# A nanobody against a helical face of heme oxygenase

A glutamate projects from a helix of the target, a biliverdin-producing heme oxygenase from Rhizobiaceae, into a cluster of the nanobody's aromatic side chains. Every structure and binding outcome described here is computed, not measured.

Target sequence: MDLPSRRLHLKNATDAAHRSLDSMIGDFDGVESYQRYLQGMARFRLPVDAWLAARPMPQELDDWRPAIYDDALRADLDDLGLRHPDSLSSFAPPEGDGLIGLLYVLEGSTLGARILAKRAEKLGYRDDCGARHLFSQARNLSNWSAFSERMERVCAYDQQAAVSWANATFEYARQAFESSLDAACPNGRSDQL

Starting nanobody: QLQLVESGGGLVQPGGSLRLSCEASGFTVSDYFMYWYRQAPGKQRELVAFIYGEGITFYADSVKGRFTISRDNAKNTVYLQMNSLRPEDTAIYYCAKSDLSEDPLIKYWGKGTPVTVSS

Predicted starting complex, target first:
């Protein structure tokens, strides 16, 4: 097998939700689209990162800990003169192996962050101004690899819980980005009947 | 034949409560993202809540703590309990589902049930 069994199953089971989020984020065509992205990312990550930072990880993950970007995101918002999003998001943290699904989505975003960091750099944003969170994510490949290995060793792994929470995490992120795009994109979402 | 039929809307005073129902046929509600959306006059349709899997829920910030989404799998029905209603909750409320086997942006919508909150 070219990929570990659990990682491959998660990838396949969440592919539609992942593509939907990628399509919504899109390219950074200009300052306004980057501002909307940054607001959506902050709306998504600030409550999730606060929850992760306050909790010990289960022993199944050994000494591994998730990457936290809330300080970088706040600094990036400040650099762009943007208001911080309301912290009243209704993110309901997972239990059990649903946490594996949430962490899969968060840590797997490291691969996409390289592309997004280069796009932000073309707009003039840097790892010390406006794009700290992206450059930090892009440098954190070893944390993703370490998580992926630990995920394969979880005892009595509840695959259904992990898949369900990964899909829910993608949908939560999509809703956070959708709110940021409403004013700037007259009909960026499909409105099918 | 896939159908979503909303009911339970009406006129209510501020501070009151309503329970919306969405009866589904042609699919099993527990297999899909099930949503409540609302659309106030002159505004874009906005998410209110969703439920998925073994009871994973999400709420828009404007309704958190006042509204509860729930599901009865035996009746294939999704509910929205709306408490402490405010005039800004006035809208047509829509039930929707997402098909994860296709594009999750594509939703199947009910016809909607109107809710009016006024004195």
């Amino acid at each position: 097998m070219d990929l570990p069994s659990r990682r491959l199953h998660l990838k396949n089971a969440t592919d539609a939700a992942h593509r939907s989020l990628d399509s919504m984020i899109g390219d950074f065509d200009g300052v306004e689209s980057y501002q909307r992205y940054l607001q959506g990312m902050a709306r998504f990550r600030l409550p999730v990162d606060a929850w992760l930072a306050a909790r010990p990880m289960p022993q199944e993950l050994d000494d591994w800990r998730p990457a936290i970007y809330d300080d970088a995101l706040r600094a990036d918002l400040d650099d762009l003169g943007l208001r911080h999003p309301d912290s009243l998001s209704s993110f309901a943290p997972p239990e059990g192996d649903g946490l594996i699904g949430l962490l899969y989505v968060l840590e797997g975003s490291t691969l996409g962050a390289r592309i997004l960091a280069k796009r932000a750099e073309k707009l003039g944003y840097r790892d010390d101004c406006g794009a700290r969170h992206l450059f930090s994510q892009a440098r954190n490949l070893s944390n993703w690899s370490a998580f992926s290995e630990r995920m394969e060793r979880v005892c009595a792994y509840d695959q259904q819980a992990a898949v369900s929470w990964a899909n829910a995490t993608f949908e939560y992120a999509r809703q956070a980005f959708e709110s940021s795009l409403d004013a700037a994109c007259p009909n960026g979402r499909s409105d099918q009947l | 034949q896939l159908q979503l039929v909303e009911s339970g809307g009406g006129l209510v005073q501020p501070g009151g409560s309503l329970r919306l129902s969405c009866e589904a046929s042609g699919f099993t509600v527990s297999d899909y993202f099930m949503y409540w959306y609302r659309q106030a006059p002159g505004k874009q349709r906005e998410l209110v809540a969703f439920i998925y899997g073994e009871g994973i829920t999400f709420y828009a910030d404007s309704v958190k703590g006042r509204f509860t989404i729930s599901r009865d799998n035996a009746k294939n029905t999704v509910y929205l309990q709306m408490n402490s209603l405010r005039p800004e909750d006035t809208a047509i409320y829509y039930c929707a589902k997402s098909d994860l086997s296709e594009d999750p942006l594509i939703k199947y919508w009910g016809k909607g049930t109107p809710v009016t909150v006024s004195s």

Numbering runs sequentially along each chain, with no antibody scheme. The glutamate is target E171: binder Y35 hydrogen-bonds to it, while F33 and F50 lie against it. In the binder's CDR2, Y52 meets target S164 and N167, I56 covers target S164, W165 and A168, and F58 rests on target Y172. In CDR3, L100 touches target N167, P104 target S20, and L105 target R174. Binder K107 also sits near that arginine, bringing like charges together.

Each candidate is made by editing the incumbent, the best nanobody so far.

## The loops beside target S20 and S164

D103->S, in CDR3, is predicted to be strongly deleterious. The aspartate only grazes target S20, yet with serine the nanobody has no reliable placement. So faint a contact does not explain the loss, though the aspartate may help shape its own loop.

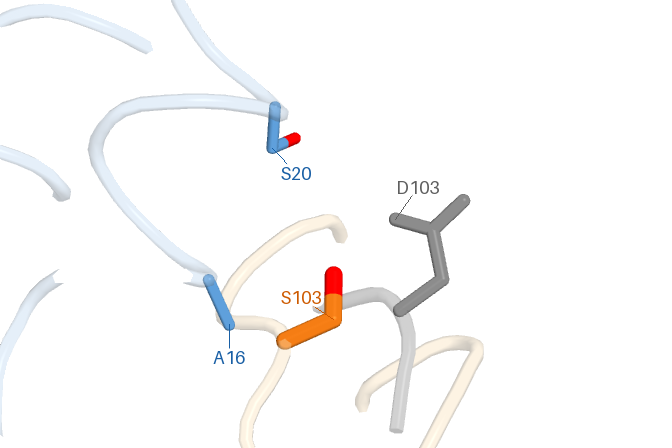
Binder D103->S near target A16 and S20, with the old side chain gray, the new one orange and target residues blue. These views use one predicted model apiece and draw its polar contacts as dashes; only those that persist from model to model count as bonds in the text.

With G53->Q in CDR2, predicted binding is improved. Glycine hardly reaches target S164, whereas glutamine hydrogen-bonds to it, and binder E54 settles against target A161. Giving the serine a polar partner plausibly outweighs the loss of binder Y59's backbone bond to target S90 and binder W109's contact with target L193. This candidate becomes the incumbent.

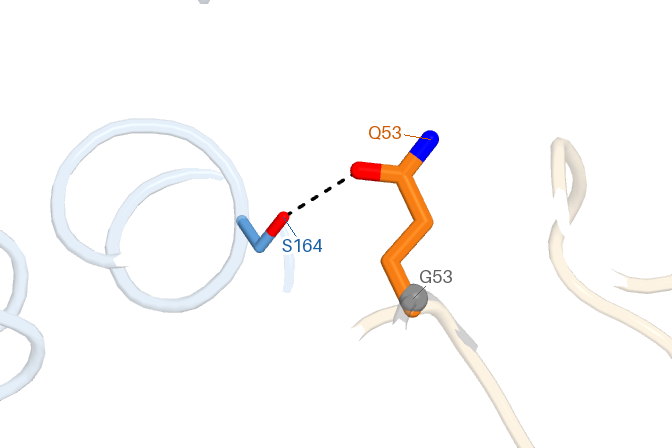
Binder G53->Q beside target S164.

Pairing Y52->F in CDR2 with D103->S is predicted to destabilize the complex severely. Y52 lies against target S164 and N167, while D103 now has no steady partner. The candidate cannot be placed with confidence. Since the serine edit has already been costly alone, this says little about the tyrosine's hydroxyl.

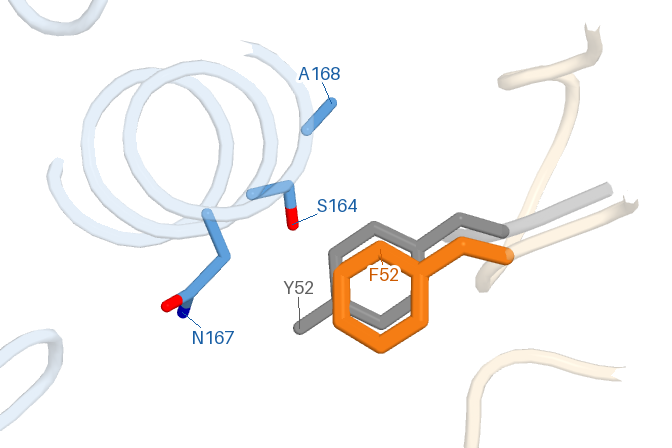
Binder Y52->F with target S164, N167 and A168.

A candidate carrying I56->T in CDR2 and L100->T in CDR3 is predicted to bind far more weakly. Isoleucine covers target S164, W165 and A168, and leucine meets target N167. The smaller, more polar threonines may cover these surfaces poorly, but no dependable pose emerges and the two effects cannot be separated.

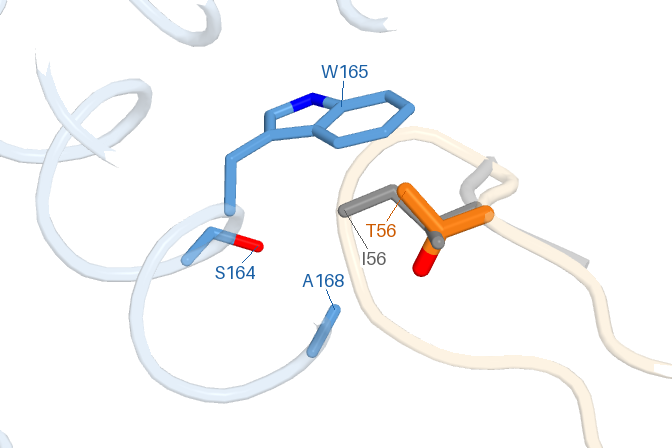
Binder I56->T with target S164, W165 and A168.

## CDR3 and its surroundings

P104->L greatly reduces predicted binding. The proline sits against target A16 and S20, and with leucine the binding mode becomes uncertain. Proline is compact and restrains the backbone, and a longer, freer side chain may forfeit both advantages.

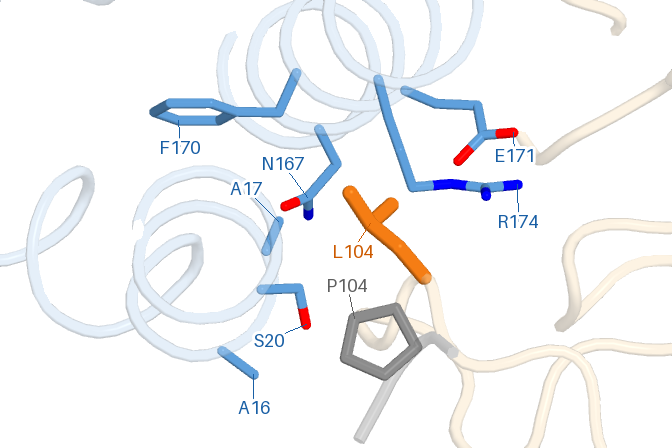
Binder P104->L among target residues including A16, S20, E171 and R174.

Together, F33->Q in CDR1 and P104->N are predicted to be highly deleterious. Amides replace the aromatic ring lying over target N167, A168 and E171 and the proline beside target A16 and S20. Lost nonpolar packing is a reasonable guess, although there is no trustworthy pose in which to check it.

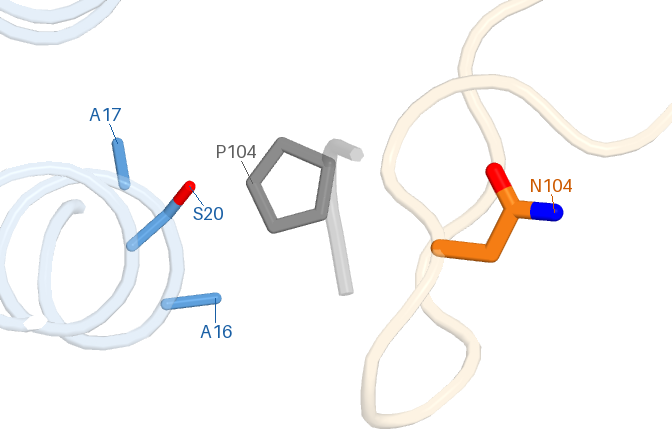
Binder P104->N with target A16, A17 and S20.

The L105->V candidate is predicted to bind much worse. In the incumbent, leucine lightly touches target S20, M24 and R174, of which valine reaches only S20. Binder L100 leaves target N167, and binder P104 slides from target A16 to A17. Apparent gains do not compensate: binder Y59 recovers its bond to target S90, binder D103 meets target A16, and binder K107 leaves target R174. The leucine's length may help seat the loop.

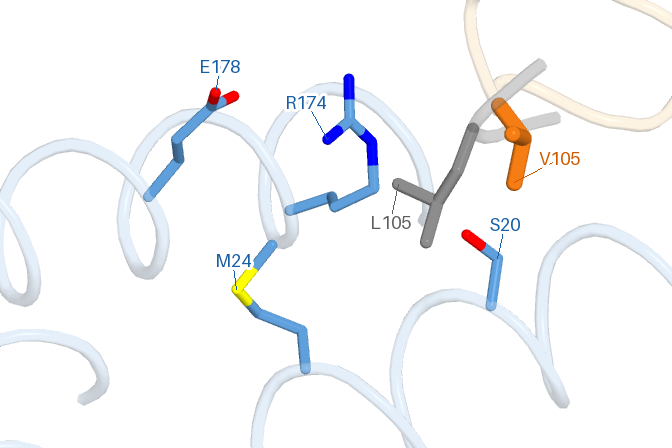
Binder L105->V with target S20, M24, R174 and E178.

L100->P with E102->T is predicted to stabilize the complex. Proline keeps the contact with target N167, and threonine brushes target A16 as glutamate does. The pose shifts, however: binder P104 trades target A16 for A17 and R174, and binder K107 moves away from that arginine. A stiffer loop or less charge repulsion could be responsible, but neither edit is tested alone. Both are carried forward.

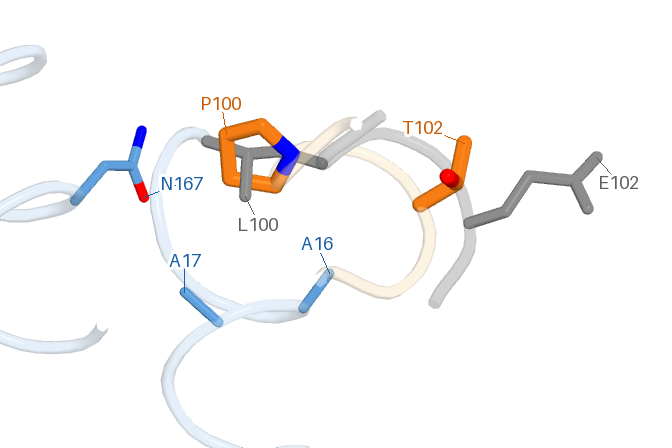
Binder L100->P and E102->T with target A16, A17 and N167.

On this new incumbent, D103->S plus P104->L reduces predicted binding. Serine skims target A16 and S20. Leucine keeps target A17, reaches target E171 and makes a backbone hydrogen bond to target S20, but gives up the proline's contact with target R174. In the shifted pose, binder Q53 touches target S164 without bonding, binder E54 leaves target A161, and binder K107 returns toward the arginine. Those distant changes may outweigh the local gains.

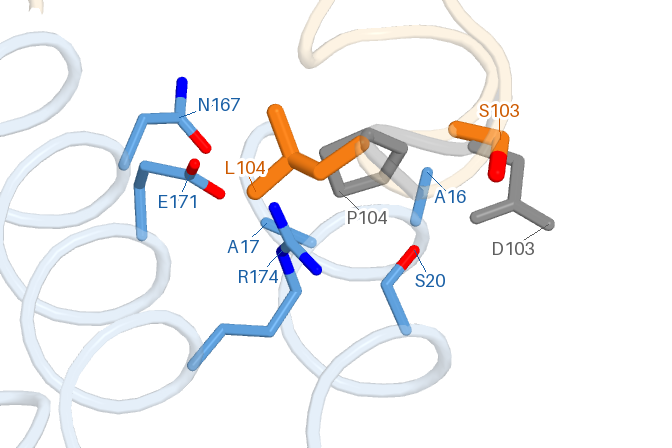
Binder D103->S and P104->L amid target residues including A17, S20, E171 and R174.

By itself on the same incumbent, P104->L is predicted to be strongly deleterious. Without the proline resting on target A17, S20 and R174, no convincing pose is found. The contacts do not explain why the penalty is milder when D103->S accompanies it.

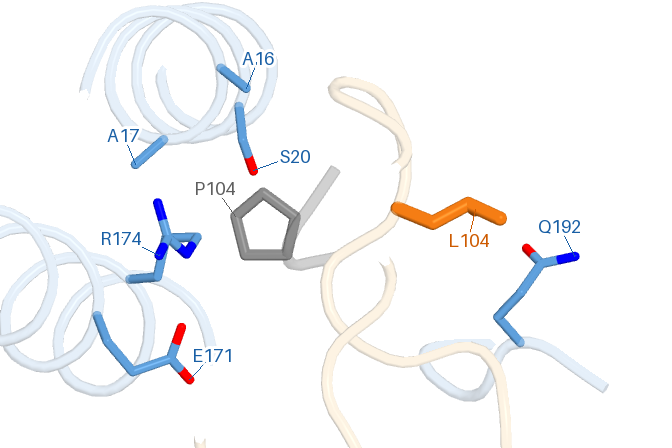
Binder P104->L near target residues including A16, A17, S20 and R174.

## Along the target helix, from A161 to Y172

Predicted binding is sharply reduced by Q53->P with E54->A in CDR2. The hydrogen bond to target S164 and the contact with target A161 both disappear, leaving the new residues just within reach of the serine. Neither side chain can form a hydrogen bond, which may be part of the cost. The pose also shifts, taking binder P100 off target N167 and bringing binder K107 near target R174.

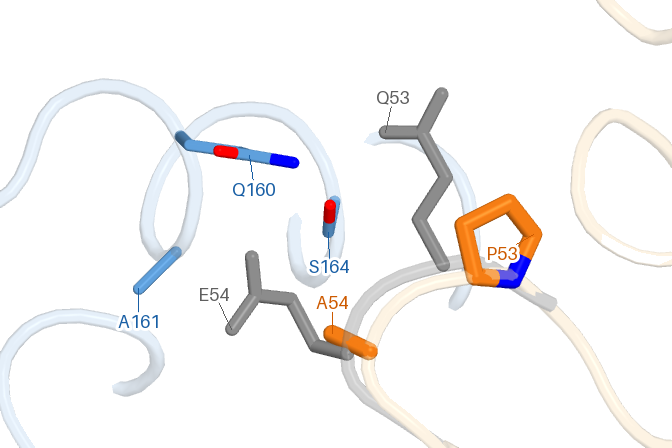
Binder Q53->P and E54->A with target Q160, A161 and S164.

Y35->N in CDR1, combined with I56->V, is predicted to destabilize the complex greatly. Asparagine is probably too short to reproduce the tyrosine's hydrogen bond to target E171, and valine offers less surface than isoleucine to target S164, W165 and A168. Either could matter, and the candidate's placement is too uncertain to show new contacts.

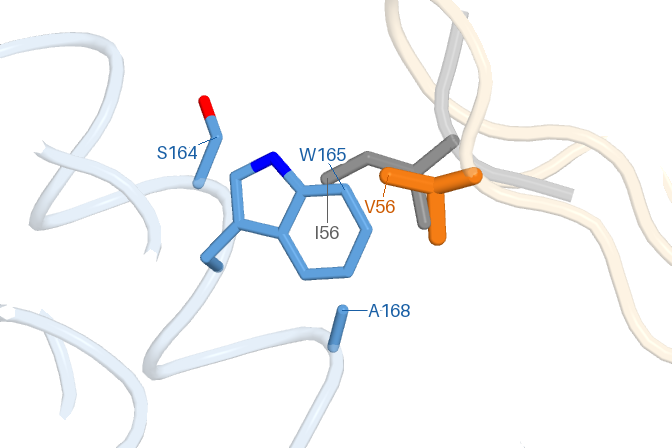
Binder I56->V against target S164, W165 and A168.

## CDR3 and the residues around the central helix

With D103->S alone, now in the loop carrying P100 and T102, the nanobody is predicted to bind more weakly. The light touch on target S20 goes, and binder P104 gains target A16. Across the interface, binder Q53 loses its bond to target S164 and binder E54 parts from target A161, suggesting that this aspartate influences how the whole nanobody sits.

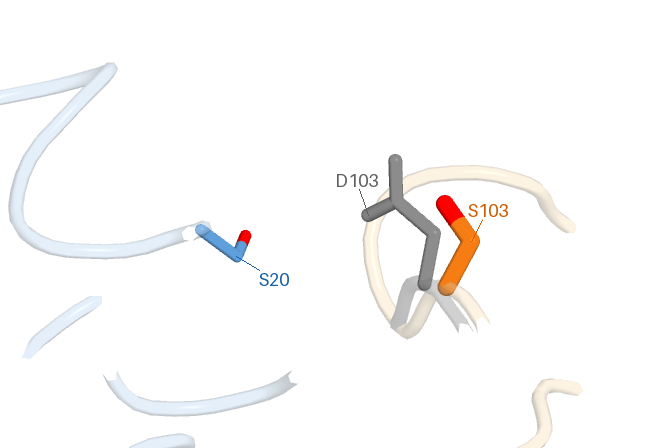
Binder D103->S beside target S20.

F58->Y in CDR2 and S101->K in CDR3 give a candidate predicted to bind far worse. F58 leans on target Y172, while S101 scarcely meets target A16. An added hydroxyl at the aromatic contact or a long cation in the loop might be hard to accommodate, but no reliable pose is available to distinguish them.

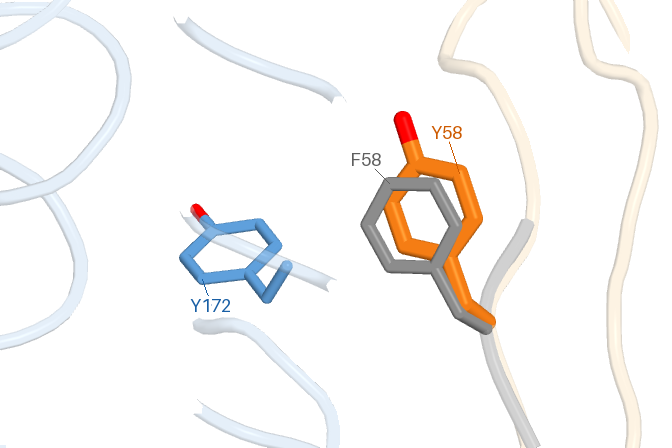
Binder F58->Y beside target Y172.

The combination of F50->N in CDR2 and P100->E is predicted to be severely deleterious. It removes an aromatic ring from target E171 and puts a flexible acid where proline meets target N167. The binding mode is left unresolved. Lost packing and an extra negative charge near the target's glutamate are both plausible causes.

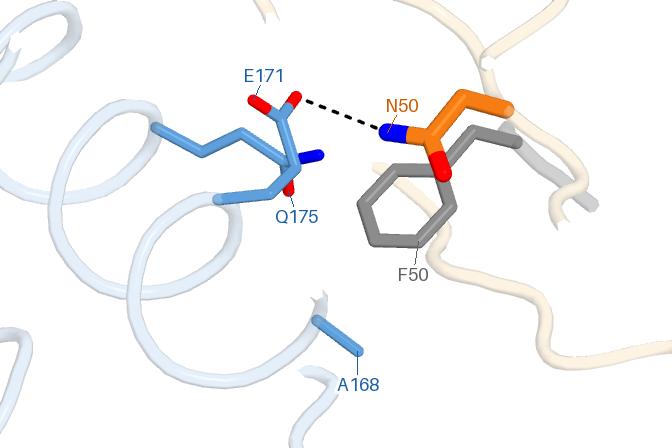
Binder F50->N with target A168, E171 and Q175.

For F58->I with P104->L, predicted binding is much reduced. Position 58 leaves target Y172 for target S90, and leucine retains only target A17 from the proline's partners. The hold of binder Q53 and E54 on target S164 and A161 is lost, while binder K107 finds target L193. Because P104->L is so costly alone, the isoleucine's share is unclear.

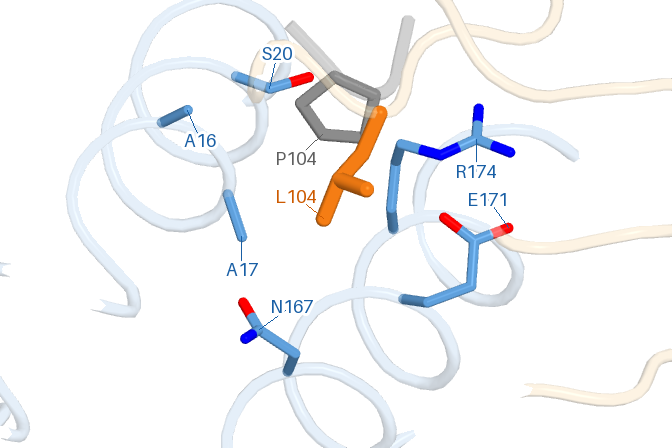
Binder P104->L with target residues including A17, S20 and R174.

With E54->Y and I56->M in CDR2, the nanobody is predicted to bind more tightly. Where glutamate simply touches target A161, tyrosine hydrogen-bonds to its backbone and spreads over target A161, S164 and W165. Methionine keeps the isoleucine's partners and extends to target A92. As the pose shifts, binder F50, Y52 and Q53 gain packing against target Y172, A168 and S164 respectively, while binder P104 releases target R174. Larger, uncharged side chains appear to suit this mostly nonpolar patch, though the credit belongs to the pair. Both edits enter the incumbent.

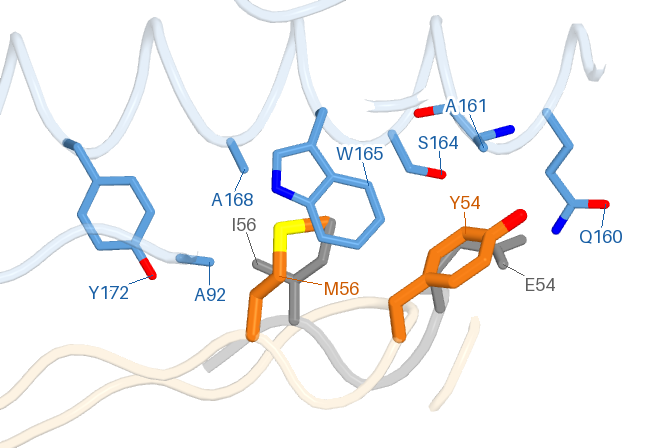
Binder E54->Y and I56->M with target residues including A92, A161, S164 and W165.

F33->H in CDR1 with T57->F in CDR2 is predicted to destabilize the complex severely. In the incumbent, F33 covers target A168 and E171, and T57 makes a backbone hydrogen bond to target Y172. Histidine is more polar than phenylalanine, and a bulky ring at 57 could disturb that backbone, but without a credible pose both ideas remain conjecture.

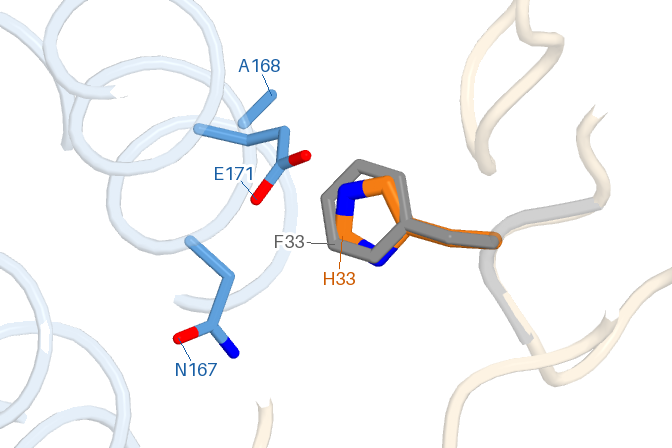
Binder F33->H with target N167, A168 and E171.

## What this surface wants from a binder

The best design carries G53->Q, E54->Y, I56->M, L100->P and E102->T, and is predicted to bind far better than the starting nanobody.

Final sequence: QLQLVESGGGLVQPGGSLRLSCEASGFTVSDYFMYWYRQAPGKQRELVAFIYQYGMTFYADSVKGRFTISRDNAKNTVYLQMNSLRPEDTAIYYCAKSDPSTDPLIKYWGKGTPVTVSS

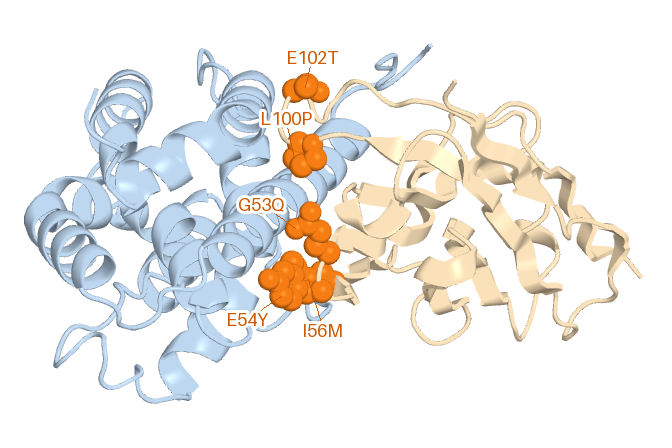
The whole final complex, with the target pale blue, the binder pale orange and side chains that differ from the start as orange spheres.

The predictions favor aromatic cover along the target helix from S164 to Q175. Binder F33, F50, Y52 and F58 supply it, with Y35 hydrogen-bonding to target E171. Every candidate that alters one of these fares much worse, although each also carries a second edit.

Toward target A161 and W165, the models favor a full, uncharged CDR2. That means a hydrogen-bonding side chain at 53 for target S164, and a polar aromatic at 54 together with a long hydrophobic residue at 56.

In CDR3, they favor proline at 104 against target A16, A17 and S20, leucine at 105 reaching target R174, and the P100 and T102 pair, with that proline on target N167. Aspartate is preferred to serine at 103 despite making little contact. The predictions argue against putting leucine at 104, shortening 105 to valine, or trading the central nonpolar side chains for smaller polar ones. At this site, a loop residue that hardly touches the target is not necessarily free to change.